# Engineering a nanobody against DNA polymerase III subunit beta

The target was a protein annotated as DNA polymerase III subunit beta from *Candidatus* Viridilinea mediisalina, possibly a single domain of it. The site was a largely helical surface bordered by loops.

Target sequence: MATKPSLETIILRLQQLMPEIISEYSVKKIFVFGSYARHEQRDDSDLDLLVTFYTKPGLLKYIALEQYLSDMLGIPVDLVMESALRPEVATHVYADLIHV

Starting nanobody (VHH) sequence: QVQLQESGGGLVAAGGSLRLSCAASGNLSDFVLLGWYRQAPGKERELVASIIEELPTLYADSVKGRFTISRDNAKNTVYLAMASLKPEDTAVYYCAAARAPSRYNVYDAEKLYQYWGQGTQVTVSS

In silico complex, binder last:
Amino acid sequence: MATKPSLETIILRLQQLMPEIISEYSVKKIFVFGSYARHEQRDDSDLDLLVTFYTKPGLLKYIALEQYLSDMLGIPVDLVMESALRPEVATHVYADLIHV
Amino acid sequence: QVQLQESGGGLVAAGGSLRLSCAASGNLSDFVLLGWYRQAPGKERELVASIIEELPTLYADSVKGRFTISRDNAKNTVYLAMASLKPEDTAVYYCAAARAPSRYNVYDAEKLYQYWGQGTQVTVSS
Repeated sequence: MATKPSLETIILRLQQLMPEIISEYSVKKIFVFGSYARHEQRDDSDLDLLVTFYTKPGLLKYIALEQYLSDMLGIPVDLVMESALRPEVATHVYADLIHV
Repeated sequence: QVQLQESGGGLVAAGGSLRLSCAASGNLSDFVLLGWYRQAPGKERELVASIIEELPTLYADSVKGRFTISRDNAKNTVYLAMASLKPEDTAVYYCAAARAPSRYNVYDAEKLYQYWGQGTQVTVSS
């Protein structure tokens, strides 16, 4: 049974994909946070990614980006816009950030 | 110092098949990232296929379903099996590899690869 990929492996694939996601989706920055950033991921863990955009995409394009990343990483991605963070959870998110 | 050497290129008729090999002088299992790139005359080098351990294999859209990248760590070799070849597949094919990344925020995917082979020519005749 294969284990979930490491943070290092995830970052490598994300870096490999960055040119396309920047050009196609107007992504500015991506960060890993949550269990993967803390090296505490389990087999059922989603990958938490925090994203910023030069130009915010429409809903369909945002969903397409999330699914594309899930497909390329082989694990479910929970894509969170920094602008959508609520203040009460932001402290936990910012404590863990790993810039891609 | 790691050296990569491609072989198996040549002239093949359209619709044909070819298998490229890439022999590594170092221990192939040490590499997290393996890939094949190609460069046609007058064009930029482009990704063909890439392996990152534990992740799905990445293929260029133009080769999906026709090409397969694989690795054999016991033989220290990376392969590219090419089927249903087309004249537009004509290019010099390069093997590339990297250990774990030493930098973040790399937005040029080719710069992720630390070691490159010398290339092998594939020519697909119509």

All structures and binding outcomes described here were computed rather than measured. Residues are numbered sequentially along each chain, not by an antibody scheme.

In the starting model, all three of the binder's complementarity-determining regions (CDRs) converged on target L12, while binder S50 and Y113 formed hydrogen bonds with target Q16. Each mutant was built from, and compared with, the best design so far, called the parent sequence.

## V106Q

With V106Q installed, the nanobody was predicted to bind about as well as before. In CDR3, valine had only grazed target Q15, and the longer, polar glutamine found no steady partner. Some contacts elsewhere lapsed at no evident cost, and the parent sequence was retained.

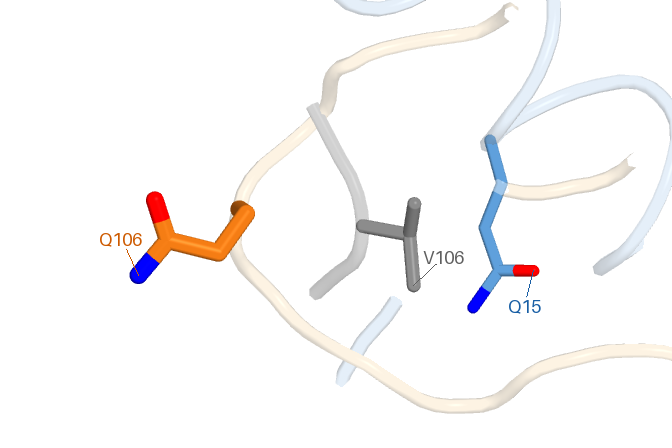
V106Q beside target Q15, with the old side chain in gray, the new one in orange and the target in blue. Here and below, any dashes link polar atoms that lie close in one sampled model; some don't hold up in repeat predictions, and the text doesn't count them.

## E53P

Here E53P raised predicted binding and was carried forward. Both glutamate and proline merely brushed target T9, so contacts did not explain the gain. Proline restricts backbone rotation and may have steadied CDR2 in a shape suited to the site.

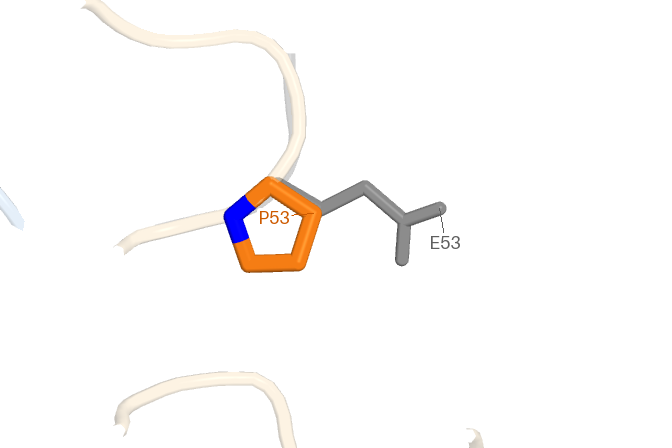
E53P, with no target residue close enough to be drawn.

## V32L

Introduced into the parent sequence, V32L produced a gain in computed binding and was kept alongside E53P. This CDR1 valine had rested against target L12, whereas leucine reached E8 and T9, one helical turn away. The longer side chain may have covered the helix better, although contacts were also gained and lost in the other two CDRs.

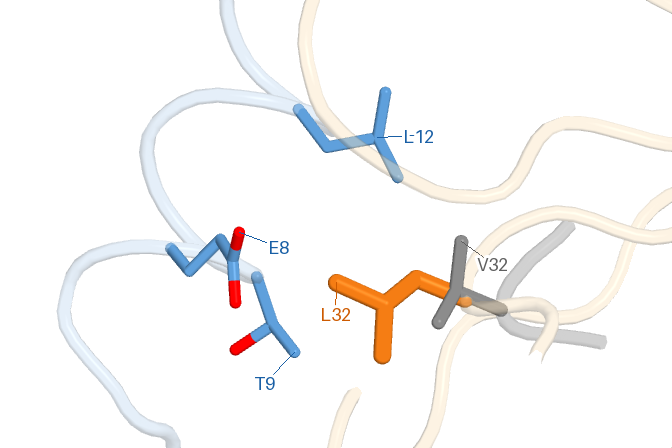
V32L with target E8, T9 and L12.

## L55V

The L55V mutant was modelled as a roughly equivalent binder and was not adopted. Valine preserved the contacts of this CDR2 leucine with target P5, T9, R13 and L73, suggesting that either branched aliphatic side chain could serve there.

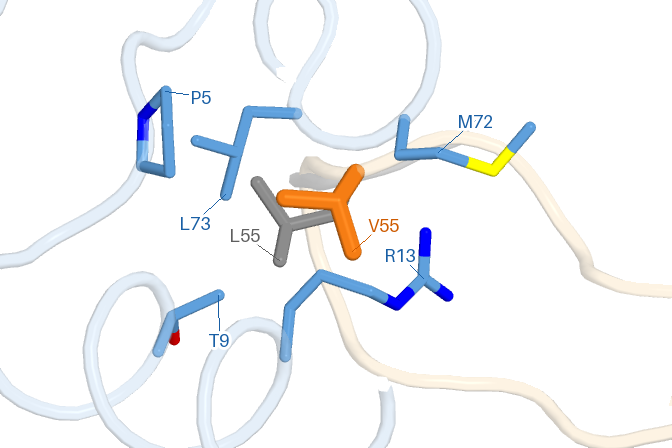
L55V among target P5, T9, R13, M72 and L73.

## S50Y, P101L and V106D

Together, S50Y, P101L and V106D sharply lowered predicted binding. In the parent sequence, S50 had hydrogen-bonded to target Q16, P101 had lain against target E8, I11 and L12, and V106 had met target Q15. The mutant could not be placed reliably on the target, so its contacts were unknown, and it was discarded.

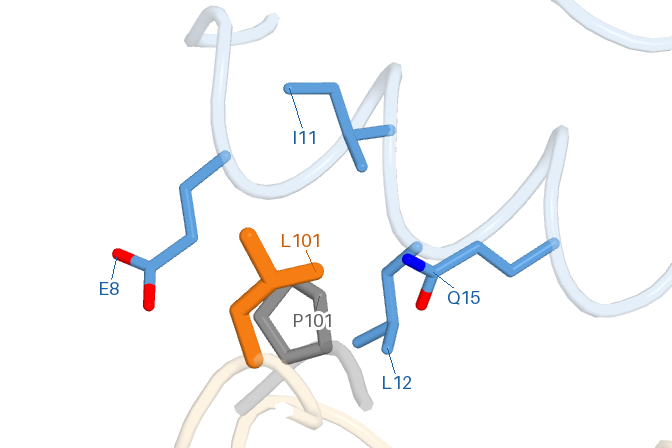
P101L with target E8, I11, L12 and Q15.

## P101T

P101T produced a loss in computed binding, and proline stayed in CDR3. Threonine kept the contact with target L12 and added a backbone hydrogen bond to E8, but gave up proline's packing against E8 and I11. The new bond apparently did not compensate for the ring's fit or rigidity.

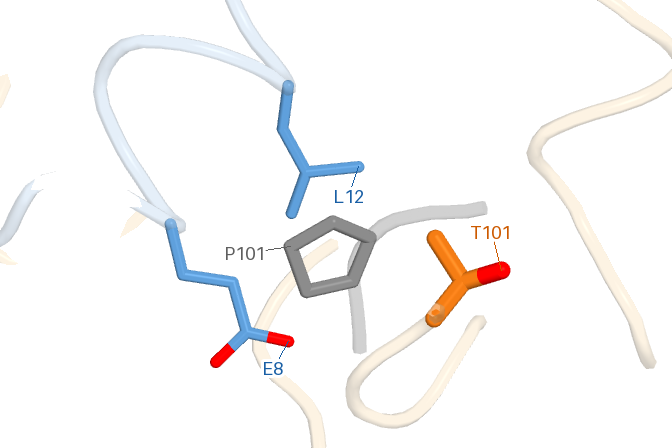
P101T near target E8 and L12, with the old binder laid onto the new pose.

## L112M

With L112M, the nanobody was predicted to be an inferior binder, and the parent sequence stood. This CDR3 leucine had spanned target L12, Q15 and Q16, while methionine held only the two glutamines. Although both side chains are hydrophobic, the branched one probably fitted better against target L12.

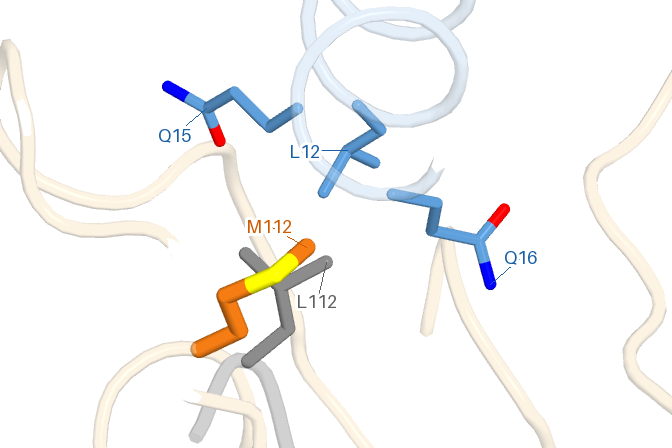
L112M facing target L12, Q15 and Q16.

## P56E, A100V and D108F

Combining P56E, A100V and D108F greatly reduced modelled binding, and none was kept. Binder P56 had made a backbone hydrogen bond to target R13 and nestled against M72, L73 and G74, whereas binder A100 and D108 had made only marginal contact. A charge beside that nonpolar patch was a plausible liability, but no dependable complex emerged, and the three effects could not be separated.

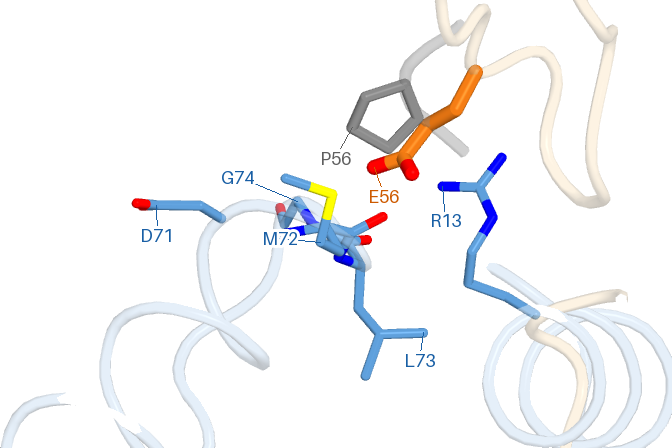
P56E near target R13, D71, M72, L73 and G74, with the mutant laid onto the earlier design's pose.

## L55W

Introduced into the parent sequence, L55W produced a large loss in predicted binding and was rejected. Tryptophan retained leucine's partners, reached target I10 and formed hydrogen bonds with T9. However, the neighboring binder residue P56 lost its packing against target M72, L73 and G74. The bulky indole probably displaced that part of CDR2, showing how local gains can accompany a poorer overall fit.

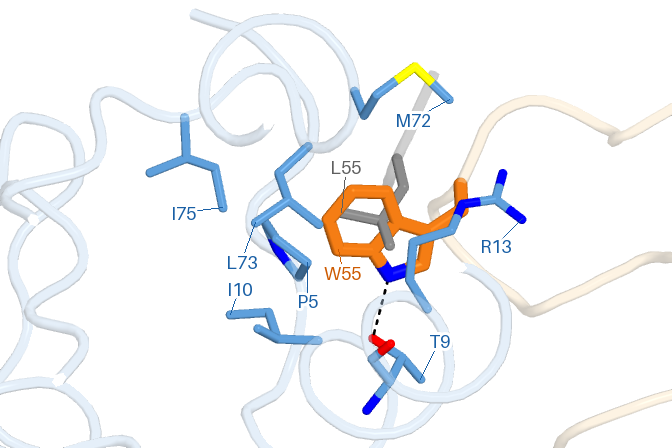
L55W among target P5, T9, I10, R13, M72, L73 and I75.

## Y107V

With Y107V installed, expected binding was about the same, and tyrosine was retained. In the parent sequence this CDR3 residue only skimmed target P19, as did valine, so removing the aromatic ring apparently sacrificed little.

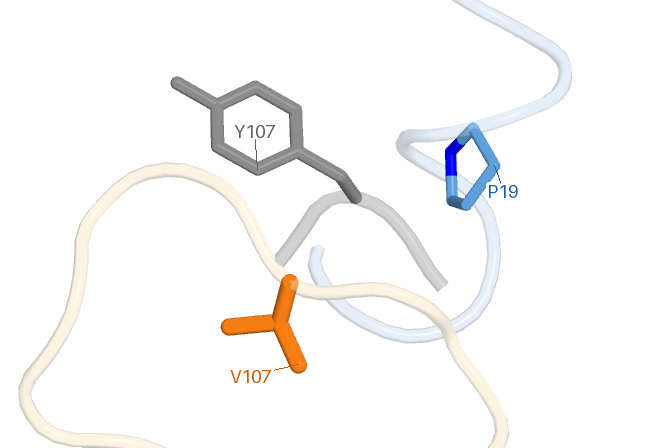
Y107V beside target P19.

## N105T

Here N105T kept predicted binding roughly steady and was not carried forward. In CDR3, asparagine had lightly touched target H99, while threonine hydrogen-bonded to the backbone of target V100. Binder V106 meanwhile lost its packing against target Q15, which may have offset any benefit.

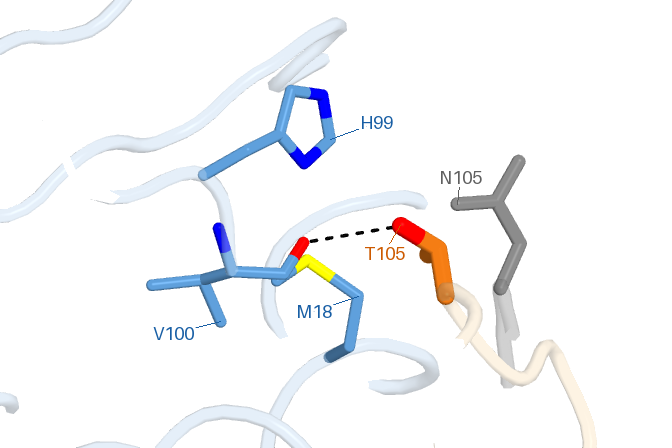
N105T with target M18, H99 and V100.

## L112Y

L112Y produced a steep loss in computed binding, so leucine remained. Of leucine's target partners, L12, Q15 and Q16, tyrosine kept only Q16. Methionine had surrendered less of this packing and suffered less, supporting the inference that the position depended on a close match to the helix surface.

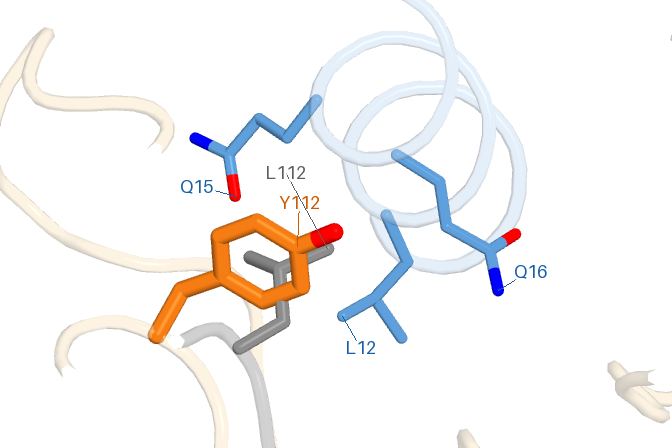
L112Y facing target L12, Q15 and Q16.

## I52W, P56L and S102H

With I52W, P56L and S102H, the nanobody was predicted to be a far inferior binder and was set aside. Binder I52 had covered target T9, L12 and R13, while binder P56 and S102 had made backbone hydrogen bonds to target R13 and Q15, respectively. Three larger side chains may have crowded the interface, but the mutant's placement was too uncertain to tell.

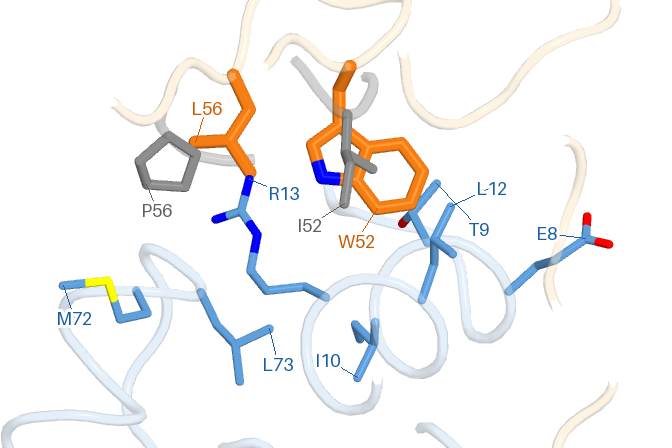
I52W and P56L near target E8, T9, I10, L12, R13, M72 and L73, with the mutant laid onto the earlier design's pose.

## S50I

S50I lowered modelled binding, and serine was kept. The hydroxyl of this CDR2 residue had hydrogen-bonded to target Q16, whereas isoleucine could only lean against it. The glutamine amide was probably better served by a small polar partner.

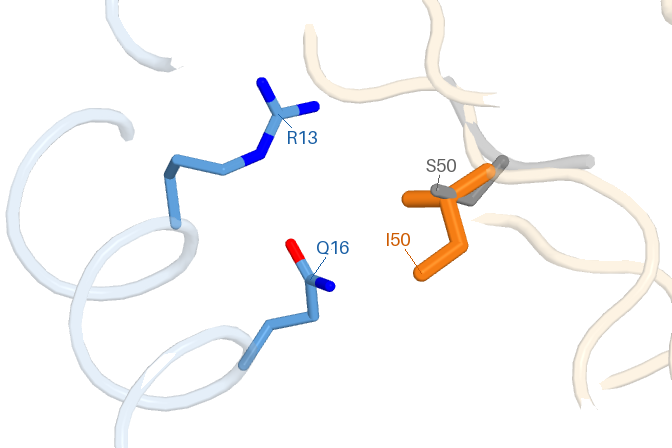
S50I with target R13 and Q16.

## P53H, S102L and A109V

Introduced together, P53H, S102L and A109V produced a large loss in predicted binding, leaving the parent sequence unchanged. They removed the previously favorable binder P53, replaced S102 with its backbone hydrogen bond to target Q15, and enlarged A109, which had sat against target Q16. No trustworthy arrangement of the complex resulted, and no single substitution could be blamed.

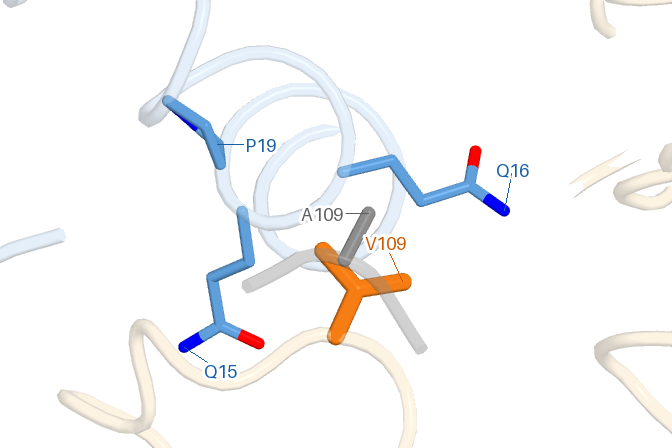
A109V with target Q15, Q16 and P19.

## P53Q

The P53Q mutant was computed to be a weaker binder and was dropped. Glutamine, like proline, scarcely reached target T9, but binder L58 and V106 lost their packing against target R13 and Q15, respectively. Proline had now outperformed both glutamate and its neutral counterpart, pointing to loop conformation more than charge removal as its likely advantage.

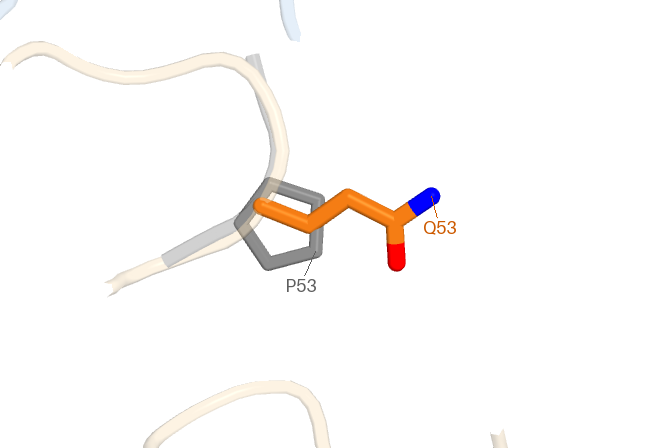
P53Q, with no target residue near enough to be shown.

## P101L

Alone, P101L lowered predicted binding and was not kept. Leucine preserved the packing against target E8, I11 and L12 and added a backbone hydrogen bond to E8, so local contacts did not explain the loss. As with threonine, binder L58 lost contact with target R13 and binder V106 with target Q15, suggesting that proline helped position the wider interface.

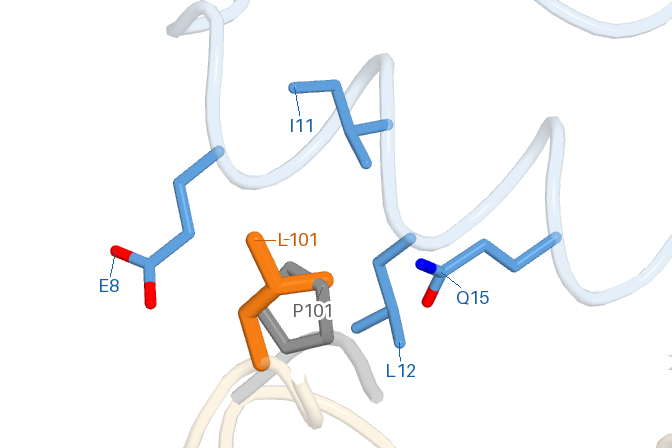
P101L against target E8, I11, L12 and Q15.

## E54D, R103E and V106P

Introduced into the parent sequence, E54D, R103E and V106P produced a gain in predicted binding, and all were adopted. In CDR2, the shorter D54 still lay against target T3 and P5. In CDR3, position 103 had no steady contact before or after its charge reversal, and P106 met target M18 where valine had met Q15.

Binder Y104 now contacted target Q15 and binder Y113 bonded to target Q16, while binder L58 and P101 lost some packing. Proline may have reorganized CDR3, but the gain could be credited only to the set.

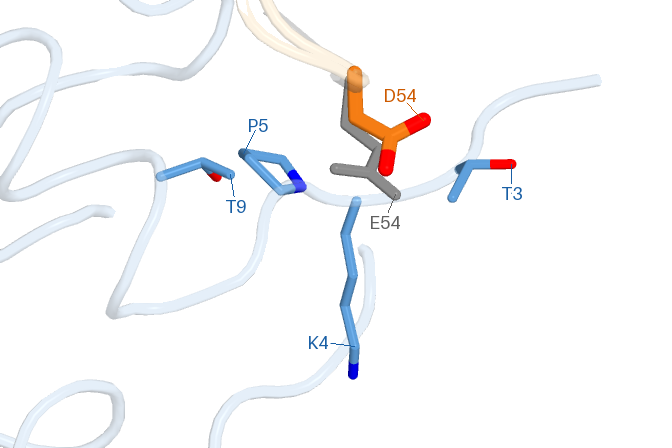
E54D with target T3, K4, P5 and T9.

## The final design: V32L, E53P, E54D, R103E and V106P

The best design carried these five substitutions. It was predicted to bind far better than the starting nanobody, and its interface was modelled with confidence.

Final sequence: QVQLQESGGGLVAAGGSLRLSCAASGNLSDFLLLGWYRQAPGKERELVASIIPDLPTLYADSVKGRFTISRDNAKNTVYLAMASLKPEDTAVYYCAAARAPSEYNPYDAEKLYQYWGQGTQVTVSS

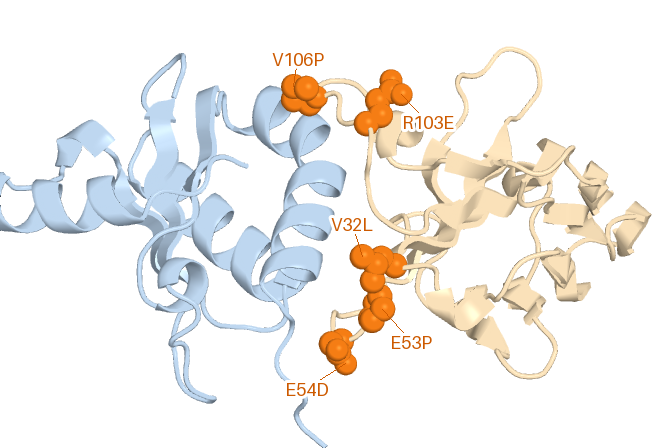
The final complex, with the target in pale blue, the binder in pale orange and side chains that differ from the start as orange spheres.

## What the predictions favored

The predictions favored medium-sized aliphatic side chains along the target helix bearing E8, T9, L12, R13, Q15 and Q16. Binder L32, L33, I52, L55 and L112 supplied this packing, with leucine preferred at 32 and 112 and valine tolerated at 55. Target Q16 was met by hydrogen bonds from binder S50 and Y113, and a small polar residue suited position 50. Proline was preferred at binder positions 53 and 101, probably for loop shape, while P56 covered target M72, L73 and G74. Binder D54, E103 and P106 were supported only as a group.

The predictions disfavored large aromatic residues at binder positions 55 and 112, methionine at 112, and nonpolar isoleucine at 50. Every combination that replaced binder P56 or S102 also fared much worse, although neither position was tested alone. An added hydrogen bond was no guarantee of better predicted binding when existing packing was disturbed.